Side-chain swaps in a minibinder for a bacterial alcohol dehydrogenase-like domain

The starting design is a 64-residue minibinder that lays its first strand alongside a strand of the target, a bacterial alcohol dehydrogenase-like C-terminal domain-containing protein. Every structure here is modelled, and any effect on binding is a computed prediction rather than a measurement.

Target sequence: MGVSLIDAAALPEAYCTVWTNVFERGGLKKGETFLVHGGSSGIGTVAIQLAKLSGAKVFATAGTKEKCDACLSLGADRAINYKNEDFVEVVQAVTHGRGVDLILDRVGAAYLQRNLDTLGC

Starting design: MKEPILRRLLNDPGRYSLFPREERDGRAYIIVTFFRMGDPRIVEFTFDGRTHELLALREYLEPQ

Predicted complex (target, then binder):
């Protein structure tokens, strides 16, 4: 897959954005569990790769099988197709009720309460 | 939930939100931060970790 001049200019910003928010502010640590919604997006793909490199377990959501496969190829431990599966139920089952430690979201209002429910507290 | 700023941010295209787990003095909180790529403005909403009641709001600039 080729990278355009416009895409190349956006890559450092995406990496900085993920680093600042997921790692510095969010405090994601080795061994913790991370959920990213929209895992095949520009920020989502960066988030998966950096979280996996840091030693986290990574869940990603996406809207097609192809996008879910892309998330898995980038290192996600589980890809959830939100058209066929409920990410709250999947996370609860896989984590045995513990939930995840950190969520990165861009969906907004539709996911607010479900994100709150999916966090382990 | 009746917080018009939160509703506006949740519906703002191009905005991301981060949901970390946090405990202070044995009490669980969820501090949701809203941010946009390339924009230093951060808006935080603090929810009670158990009841999900919205407790606080603050806005600040991320250091460059």
């Amino acid at each position: 897959m080729g990278v355009s001049l416009i895409d190349a200019a956006a890559l450092p910003e995406a990496y900085c954005t993920v680093w600042t928010n997921v790692f510095e502010r969010g405090g994601l640590k080795k061994g913790e569990t991370f959920l990213v919604h929209g895992g095949s997006s520009g920020i989502g793909t960066v988030a998966i790769q950096l979280a996996k490199l840091s030693g986290a377990k990574v869940f990603a959501t996406a809207g097609t099988k192809e996008k879910c496969d892309a998330c898995l190829s980038l290192g996600a431990d589980r890809a959830i197709n939100y058209k066929n599966e409920d990410f709250v139920e999947v996370v609860q089952a896989v984590t045995h009720g513990r939930g995840v430690d950190l969520i990165l979201d861009r969906v907004g209002a539709a996911y607010l309460q479900r994100n709150l429910d999916t966090l382990g507290c | 939930m009746k917080e018009p700023i939160l509703r506006r941010l949740l519906n703002d295209p191009g905005r991301y939100s981060l949901f970390p787990r946090e405990e202070r003095d044995g009490r669980a909180y969820i501090i949701v931060t809203f941010f946009r790529m390339g924009d230093p403005r951060i808006v935080e909403f603090t929810f009670d970790g158990r009841t999900h009641e919205l407790l606080a709001l603050r806005e600040y600039l991320e250091p460059q």

Binder Ser17, Phe19 and Arg21 form backbone hydrogen bonds with target Asp105, Ile103 and Asp101, while neighboring side chains reach the target's helices. Each round swaps binder residues in the template, the best design up to that point, and is judged against it.

Round 1 combines Arg21→Tyr/Phe35→Gly. Arg21 forms a salt bridge with target Asp101 and touches Cys121, while Phe35 rests against target Thr17, Asn21 and Leu104. The pair is strongly disfavored by the calculation, and the complex cannot be placed reliably. A charge pair and a large hydrophobic contact are removed together, so neither swap can be blamed alone.

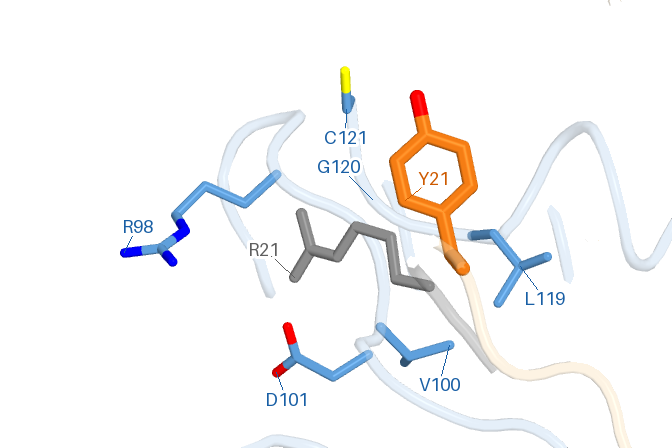
Arg21→Tyr near target Arg98, Asp101 and Cys121, with the old side chain gray, the new one orange and target residues blue. These views use one predicted model apiece and draw its polar contacts as dashes; the discussion ignores those that don't recur across predictions.

Round 2 makes Tyr16→Glu, replacing a ring that lies against target Ile43, Leu104 and Arg106. Predicted binding is reduced. Glutamate forms a salt bridge with Arg106 but leaves the two hydrophobic residues, whose burial is probably worth more.

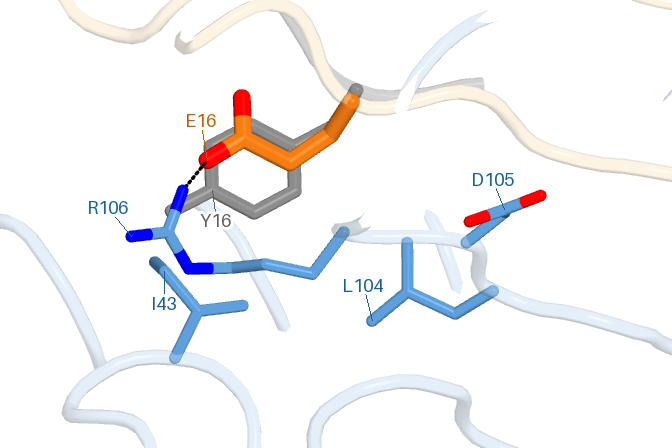
Tyr16→Glu with target Ile43, Leu104 and Arg106.

Round 3 pairs Arg21→Lys/Ile30→Met, changing the partner of target Asp101 and a second-strand residue that covers target Leu116 and Leu119. The variant underperforms in silico. Lysine keeps the salt bridge, touching Gly120 instead of Cys121, and methionine reaches both leucines. Such similar contacts do not reveal which swap is responsible.

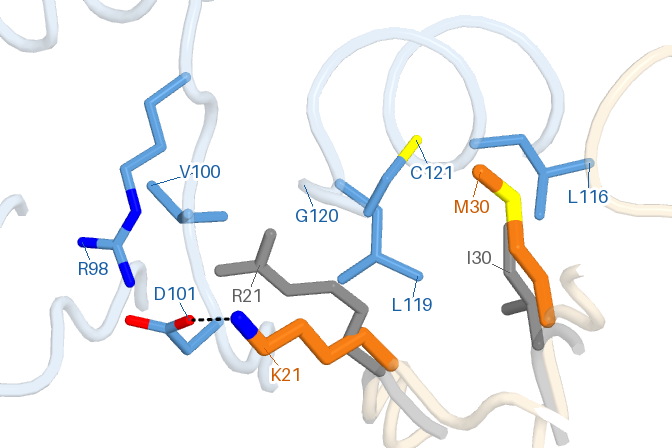
Arg21→Lys/Ile30→Met with target Asp101, Leu116, Leu119 and Cys121.

In round 4, Ile30→Gly removes the side chain over target Leu116 and Leu119. The calculation disfavors it. Glycine only grazes the leucines, likely leaving them less covered, and may also loosen the binder's strand.

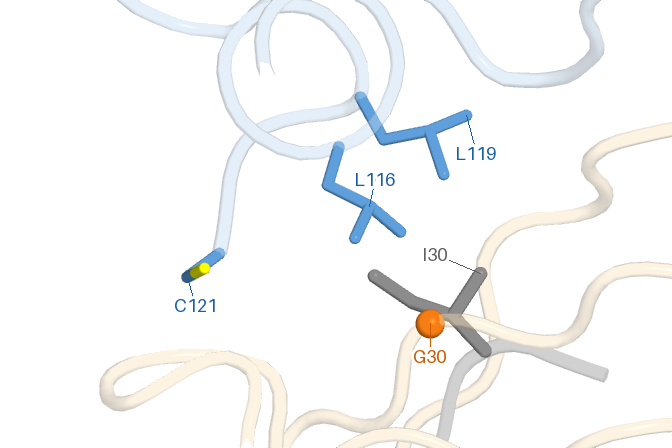
Ile30→Gly with target Leu116, Leu119 and Cys121.

Round 5 tests Ser17→Ala, at a residue whose backbone pairs with target Asp105. This variant underperforms in silico. The hydrogen bond survives, but binder Leu18 loses target Leu104. A small shift in the strand is possible, though the contacts give no clear cause.

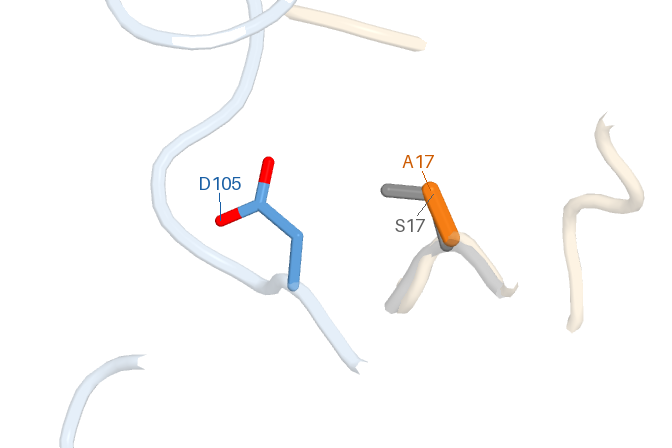
Ser17→Ala beside target Asp105.

Round 6 introduces Leu10→Phe/Phe19→Leu. Leu10, in the binder's helix, meets target Gly108, Ala109 and Leu112 and hydrogen-bonds to the Ala109 backbone. Phe19 sits among target Ile103, Leu112, Asn115, Leu116 and Leu119. Predicted binding is sharply reduced, and no dependable arrangement emerges. Both positions border Leu112, so the swaps may disturb one continuous hydrophobic surface.

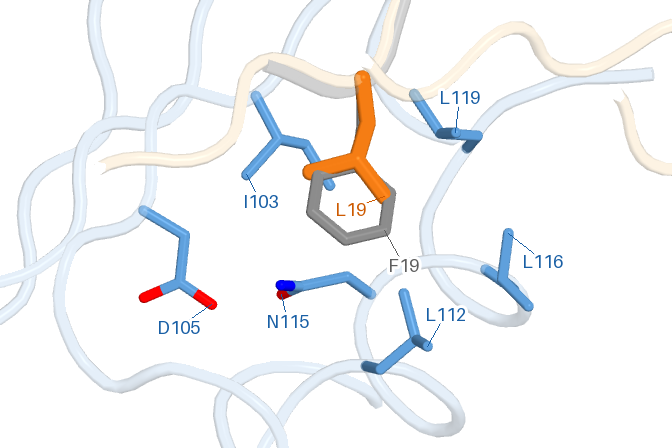
Phe19→Leu with target Ile103, Leu112, Asn115, Leu116 and Leu119.

Round 7 makes Ala56→Gly in the fourth strand, where alanine has no consistent contact with the target. Predicted binding is essentially unchanged. Glycine makes no steady contact either, as suits a position outside the interface.

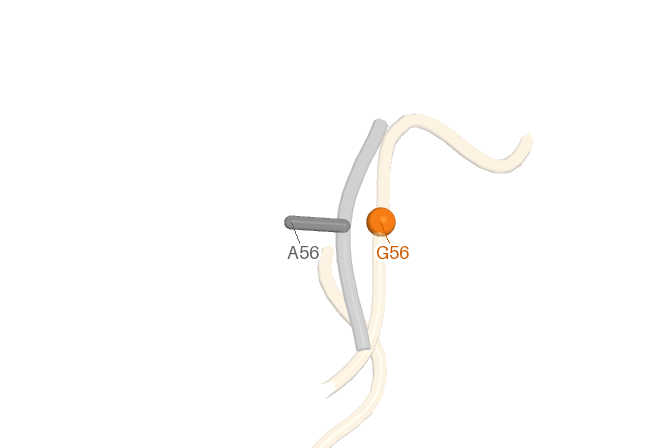
Ala56→Gly, with no target residue near enough to be drawn.

Round 8 takes Phe19→Leu alone, replacing the ring that spans from target Ile103 to the helix bearing Leu112 and Leu116. It is disfavored by the calculation, though less than the pair in round 6. Leucine keeps the backbone bond and touches Ile103 and Leu119, but misses Leu112, Asn115 and Leu116. It appears too small to fill this pocket.

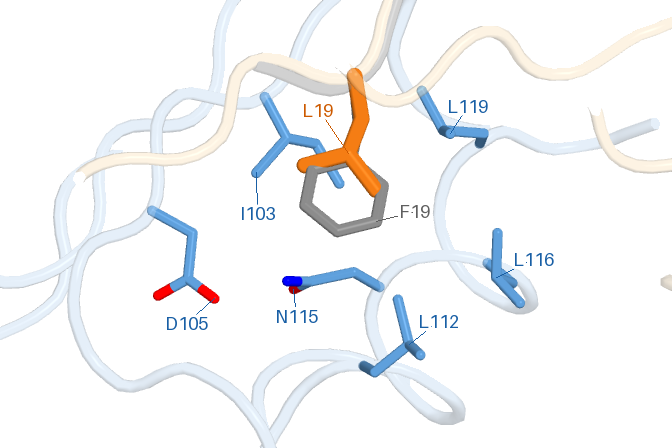
Phe19→Leu with target Ile103, Leu112, Leu116 and Leu119.

In round 9, Leu18→Val shortens a side chain that contacts target Val22, Leu102 and Leu104. The variant outperforms in silico and becomes the template. Valine touches target Asn21 and Leu102, while binder Pro20 gains target Gly26 and binder His52 bonds to the Leu116 backbone. Valine's preference for strands and its compact shape may help the paired edge settle.

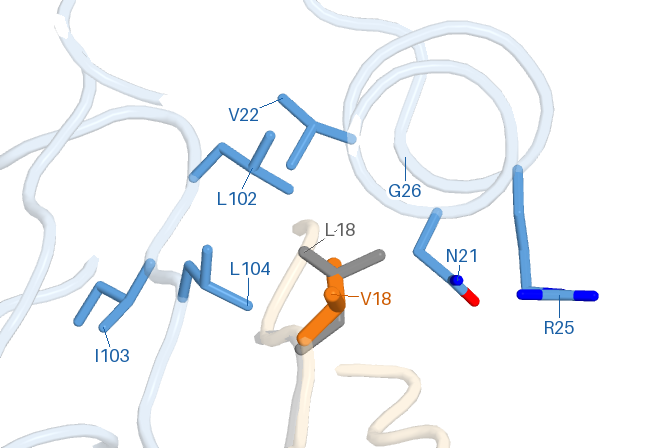
Leu18→Val with target Asn21, Val22, Leu102 and Leu104.

Round 10 applies Leu10→Val/Phe19→Leu to the residues flanking target Leu112, one by Ala109 and the other by Ile103. The calculation strongly disfavors the pair and yields no trustworthy placement. The loss exceeds that of Phe19→Leu alone on the earlier template, suggesting that valine, shorter and less suited to helices, adds to it.

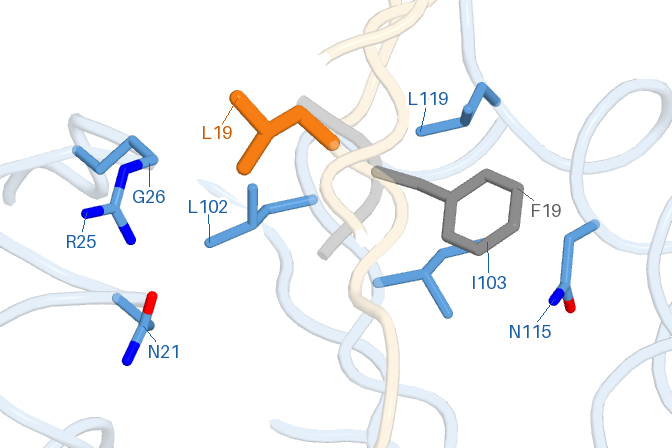
Phe19→Leu, with the variant overlaid on the earlier design's pose, near target Leu102, Ile103, Asn115 and Leu119.

Round 11 makes the single swap Leu10→Gln, at the contact with target Gly108, Ala109 and Leu112. Predicted binding is greatly reduced. Glutamine touches only Ala109 and lacks the backbone hydrogen bond. Binder Leu6 and Val32 gain Leu112, evidently without compensating. A polar amide probably suits this nonpolar patch poorly.

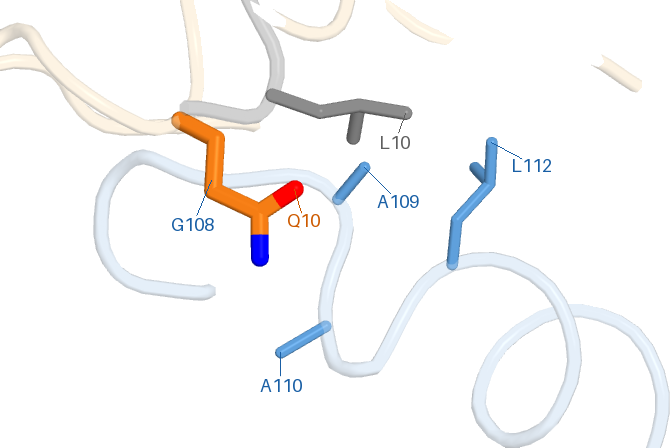
Leu10→Gln with target Gly108, Ala109 and Leu112.

Round 12 combines Phe19→Tyr/Val43→Phe. Phe19 fills the pocket between target Ile103 and Leu116, whereas Val43 has no lasting target contact. The pair is favored by the calculation and carried forward. Tyrosine retains the ring's contacts and adds a hydrogen bond to target Asn115, while Phe43 stays out of steady contact. The new bond is a possible explanation, but this round cannot separate the swaps.

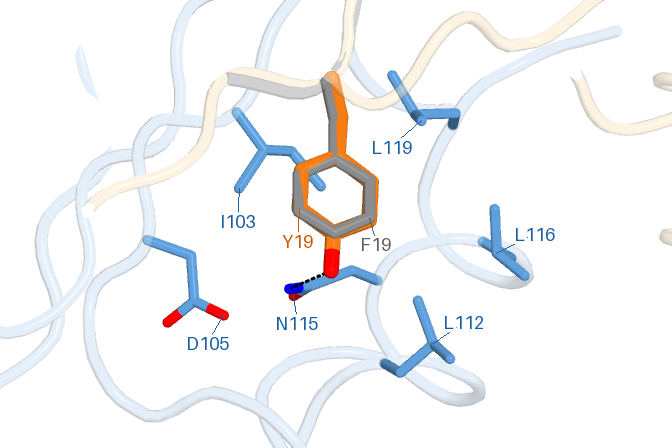
Phe19→Tyr with target Ile103, Leu112, Asn115 and Leu116.

Round 13 tests Arg21→Leu. In this template, arginine forms the salt bridge with target Asp101, bonds to the Gly120 backbone and touches Leu119 and Cys121. The variant underperforms badly in silico, leaving its position on the target uncertain. Leucine's side chain can supply neither polar interaction, which likely releases this end of the strand.

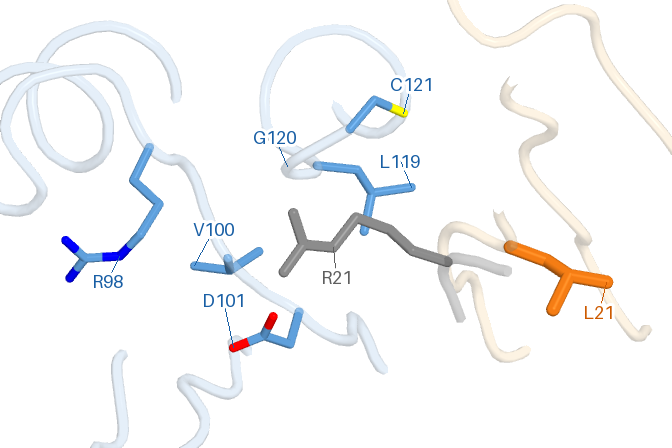
Arg21→Leu with target Asp101, Leu119, Gly120 and Cys121.

In round 14, Pro20→Gly replaces a first-strand residue that leans against target Gly26 and Leu102. Predicted binding is improved, and the swap joins the template. Glycine only brushes target Asp101, Leu102 and Leu119, so added packing is an unlikely cause. Proline is rigid and lacks a backbone NH, and removing it may let the strand fit more naturally.

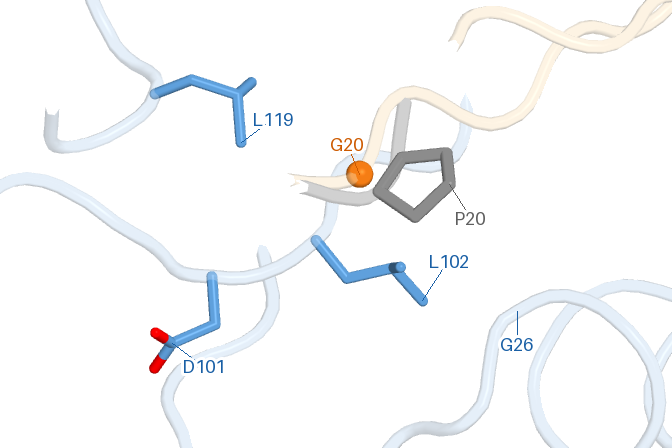
Pro20→Gly with target Gly26, Asp101, Leu102 and Leu119.

Round 15 makes Arg21→Phe, where arginine engages target Asp101 and Gly120 despite the like charge of nearby Arg98. The swap is strongly disfavored by the calculation, with no well-defined complex. As with leucine and the tyrosine-containing pair, uncharged bulk seems unable to replace the salt bridge.

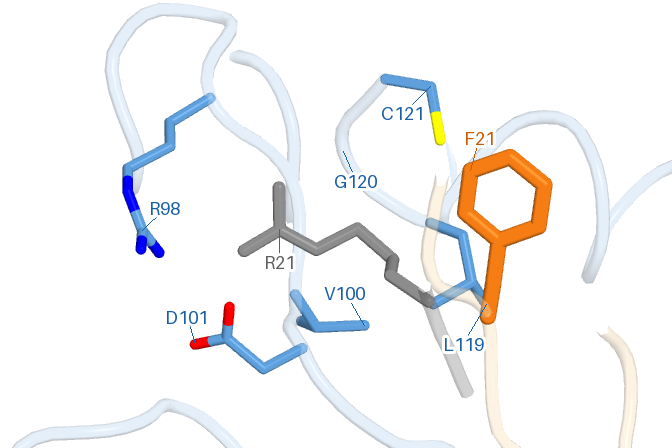
Arg21→Phe, with the variant overlaid on the earlier design's pose, near target Arg98, Asp101 and Gly120.

Round 16 introduces His52→Phe in a loop, where histidine hydrogen-bonds to target Gln113 and touches Leu116 and Asp117. Predicted binding is reduced. Phenylalanine keeps only Leu116, and binder Phe47 loses that same residue. This partly polar rim apparently prefers a ring that can form hydrogen bonds.

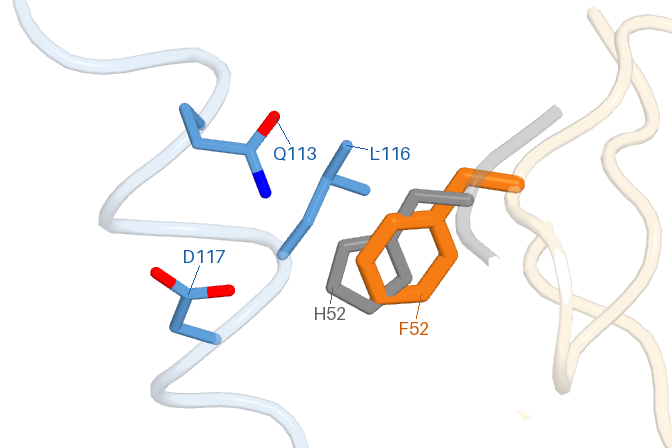
His52→Phe with target Gln113, Leu116 and Asp117.

Round 17 pairs Phe47→Tyr/Glu62→Ser. Phe47 touches target Leu116, and Glu62 forms a salt bridge with target Arg25. The variant performs about as well as the template in silico and is not kept. Tyrosine retains Leu116 and serine hydrogen-bonds to Arg25, so each may be an adequate substitute, although opposing effects could cancel.

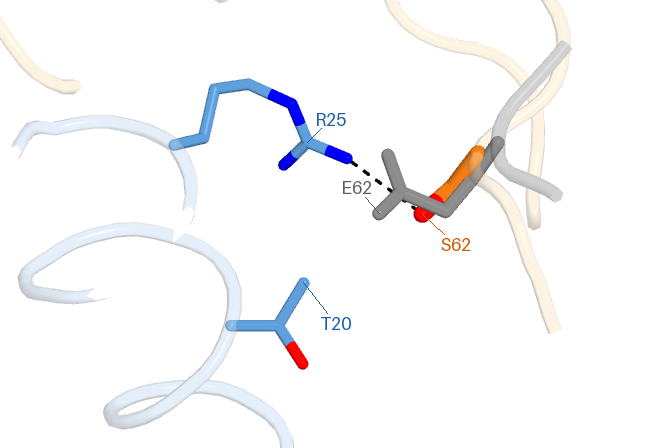
Glu62→Ser with target Thr20 and Arg25.

Round 18 makes Tyr19→Phe, removing the hydroxyl that bonds to target Asn115. Predicted binding is nearly unchanged, and the template keeps tyrosine. Phenylalanine fills the same pocket without that bond, so the ring appears to matter more than the hydroxyl. The gain in round 12 may therefore involve Val43→Phe, perhaps through the binder's own fold, but that swap is never tested alone.

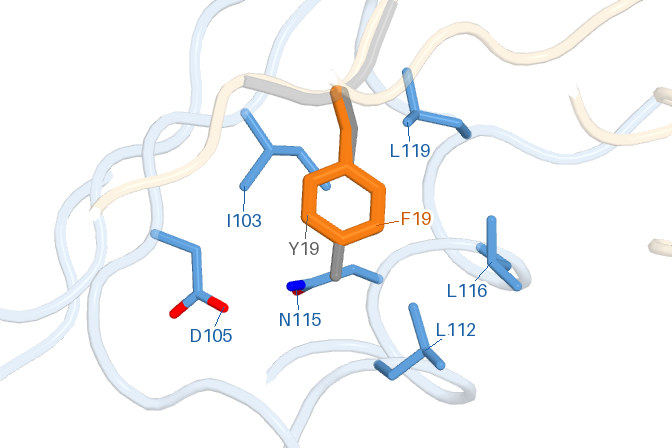
Tyr19→Phe with target Ile103, Leu112, Asn115 and Leu116.

The best design overall comes from round 14 and carries Leu18→Val/Phe19→Tyr/Pro20→Gly/Val43→Phe. It far outperforms the starting design in silico, and its interface is predicted with confidence.

Final design: MKEPILRRLLNDPGRYSVYGREERDGRAYIIVTFFRMGDPRIFEFTFDGRTHELLALREYLEPQ

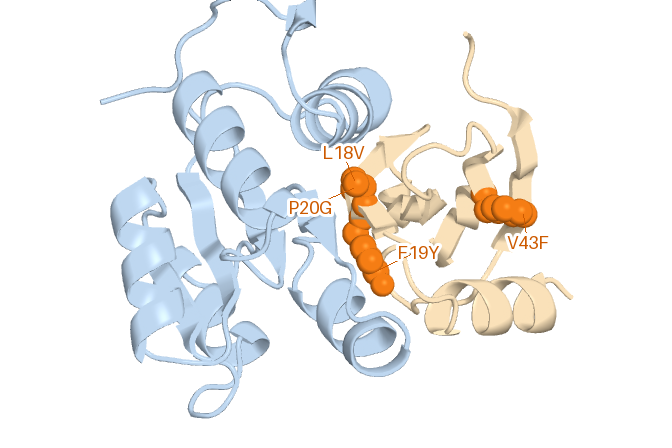
The final complex, with the target pale blue, the binder pale orange and side chains that differ from the start as orange spheres.

Against this target, the predictions favor a binder strand paired along target Asp101 to Asp105, with serine over alanine at binder position 17, valine over leucine at 18 and glycine over proline at 20. They favor an aromatic ring at 19, either tyrosine or phenylalanine, and arginine at 21 for target Asp101. Leucine at 10, tyrosine at 16 and isoleucine at 30 cover the surrounding hydrophobic surface, while histidine at 52 suits the rim at target Gln113. Binder positions 47, 56 and 62 appear more tolerant. The changes to avoid are uncharged side chains at 21, a polar one at 10, an acid at 16, less bulk at 19 or 30, and a nonpolar ring at 52.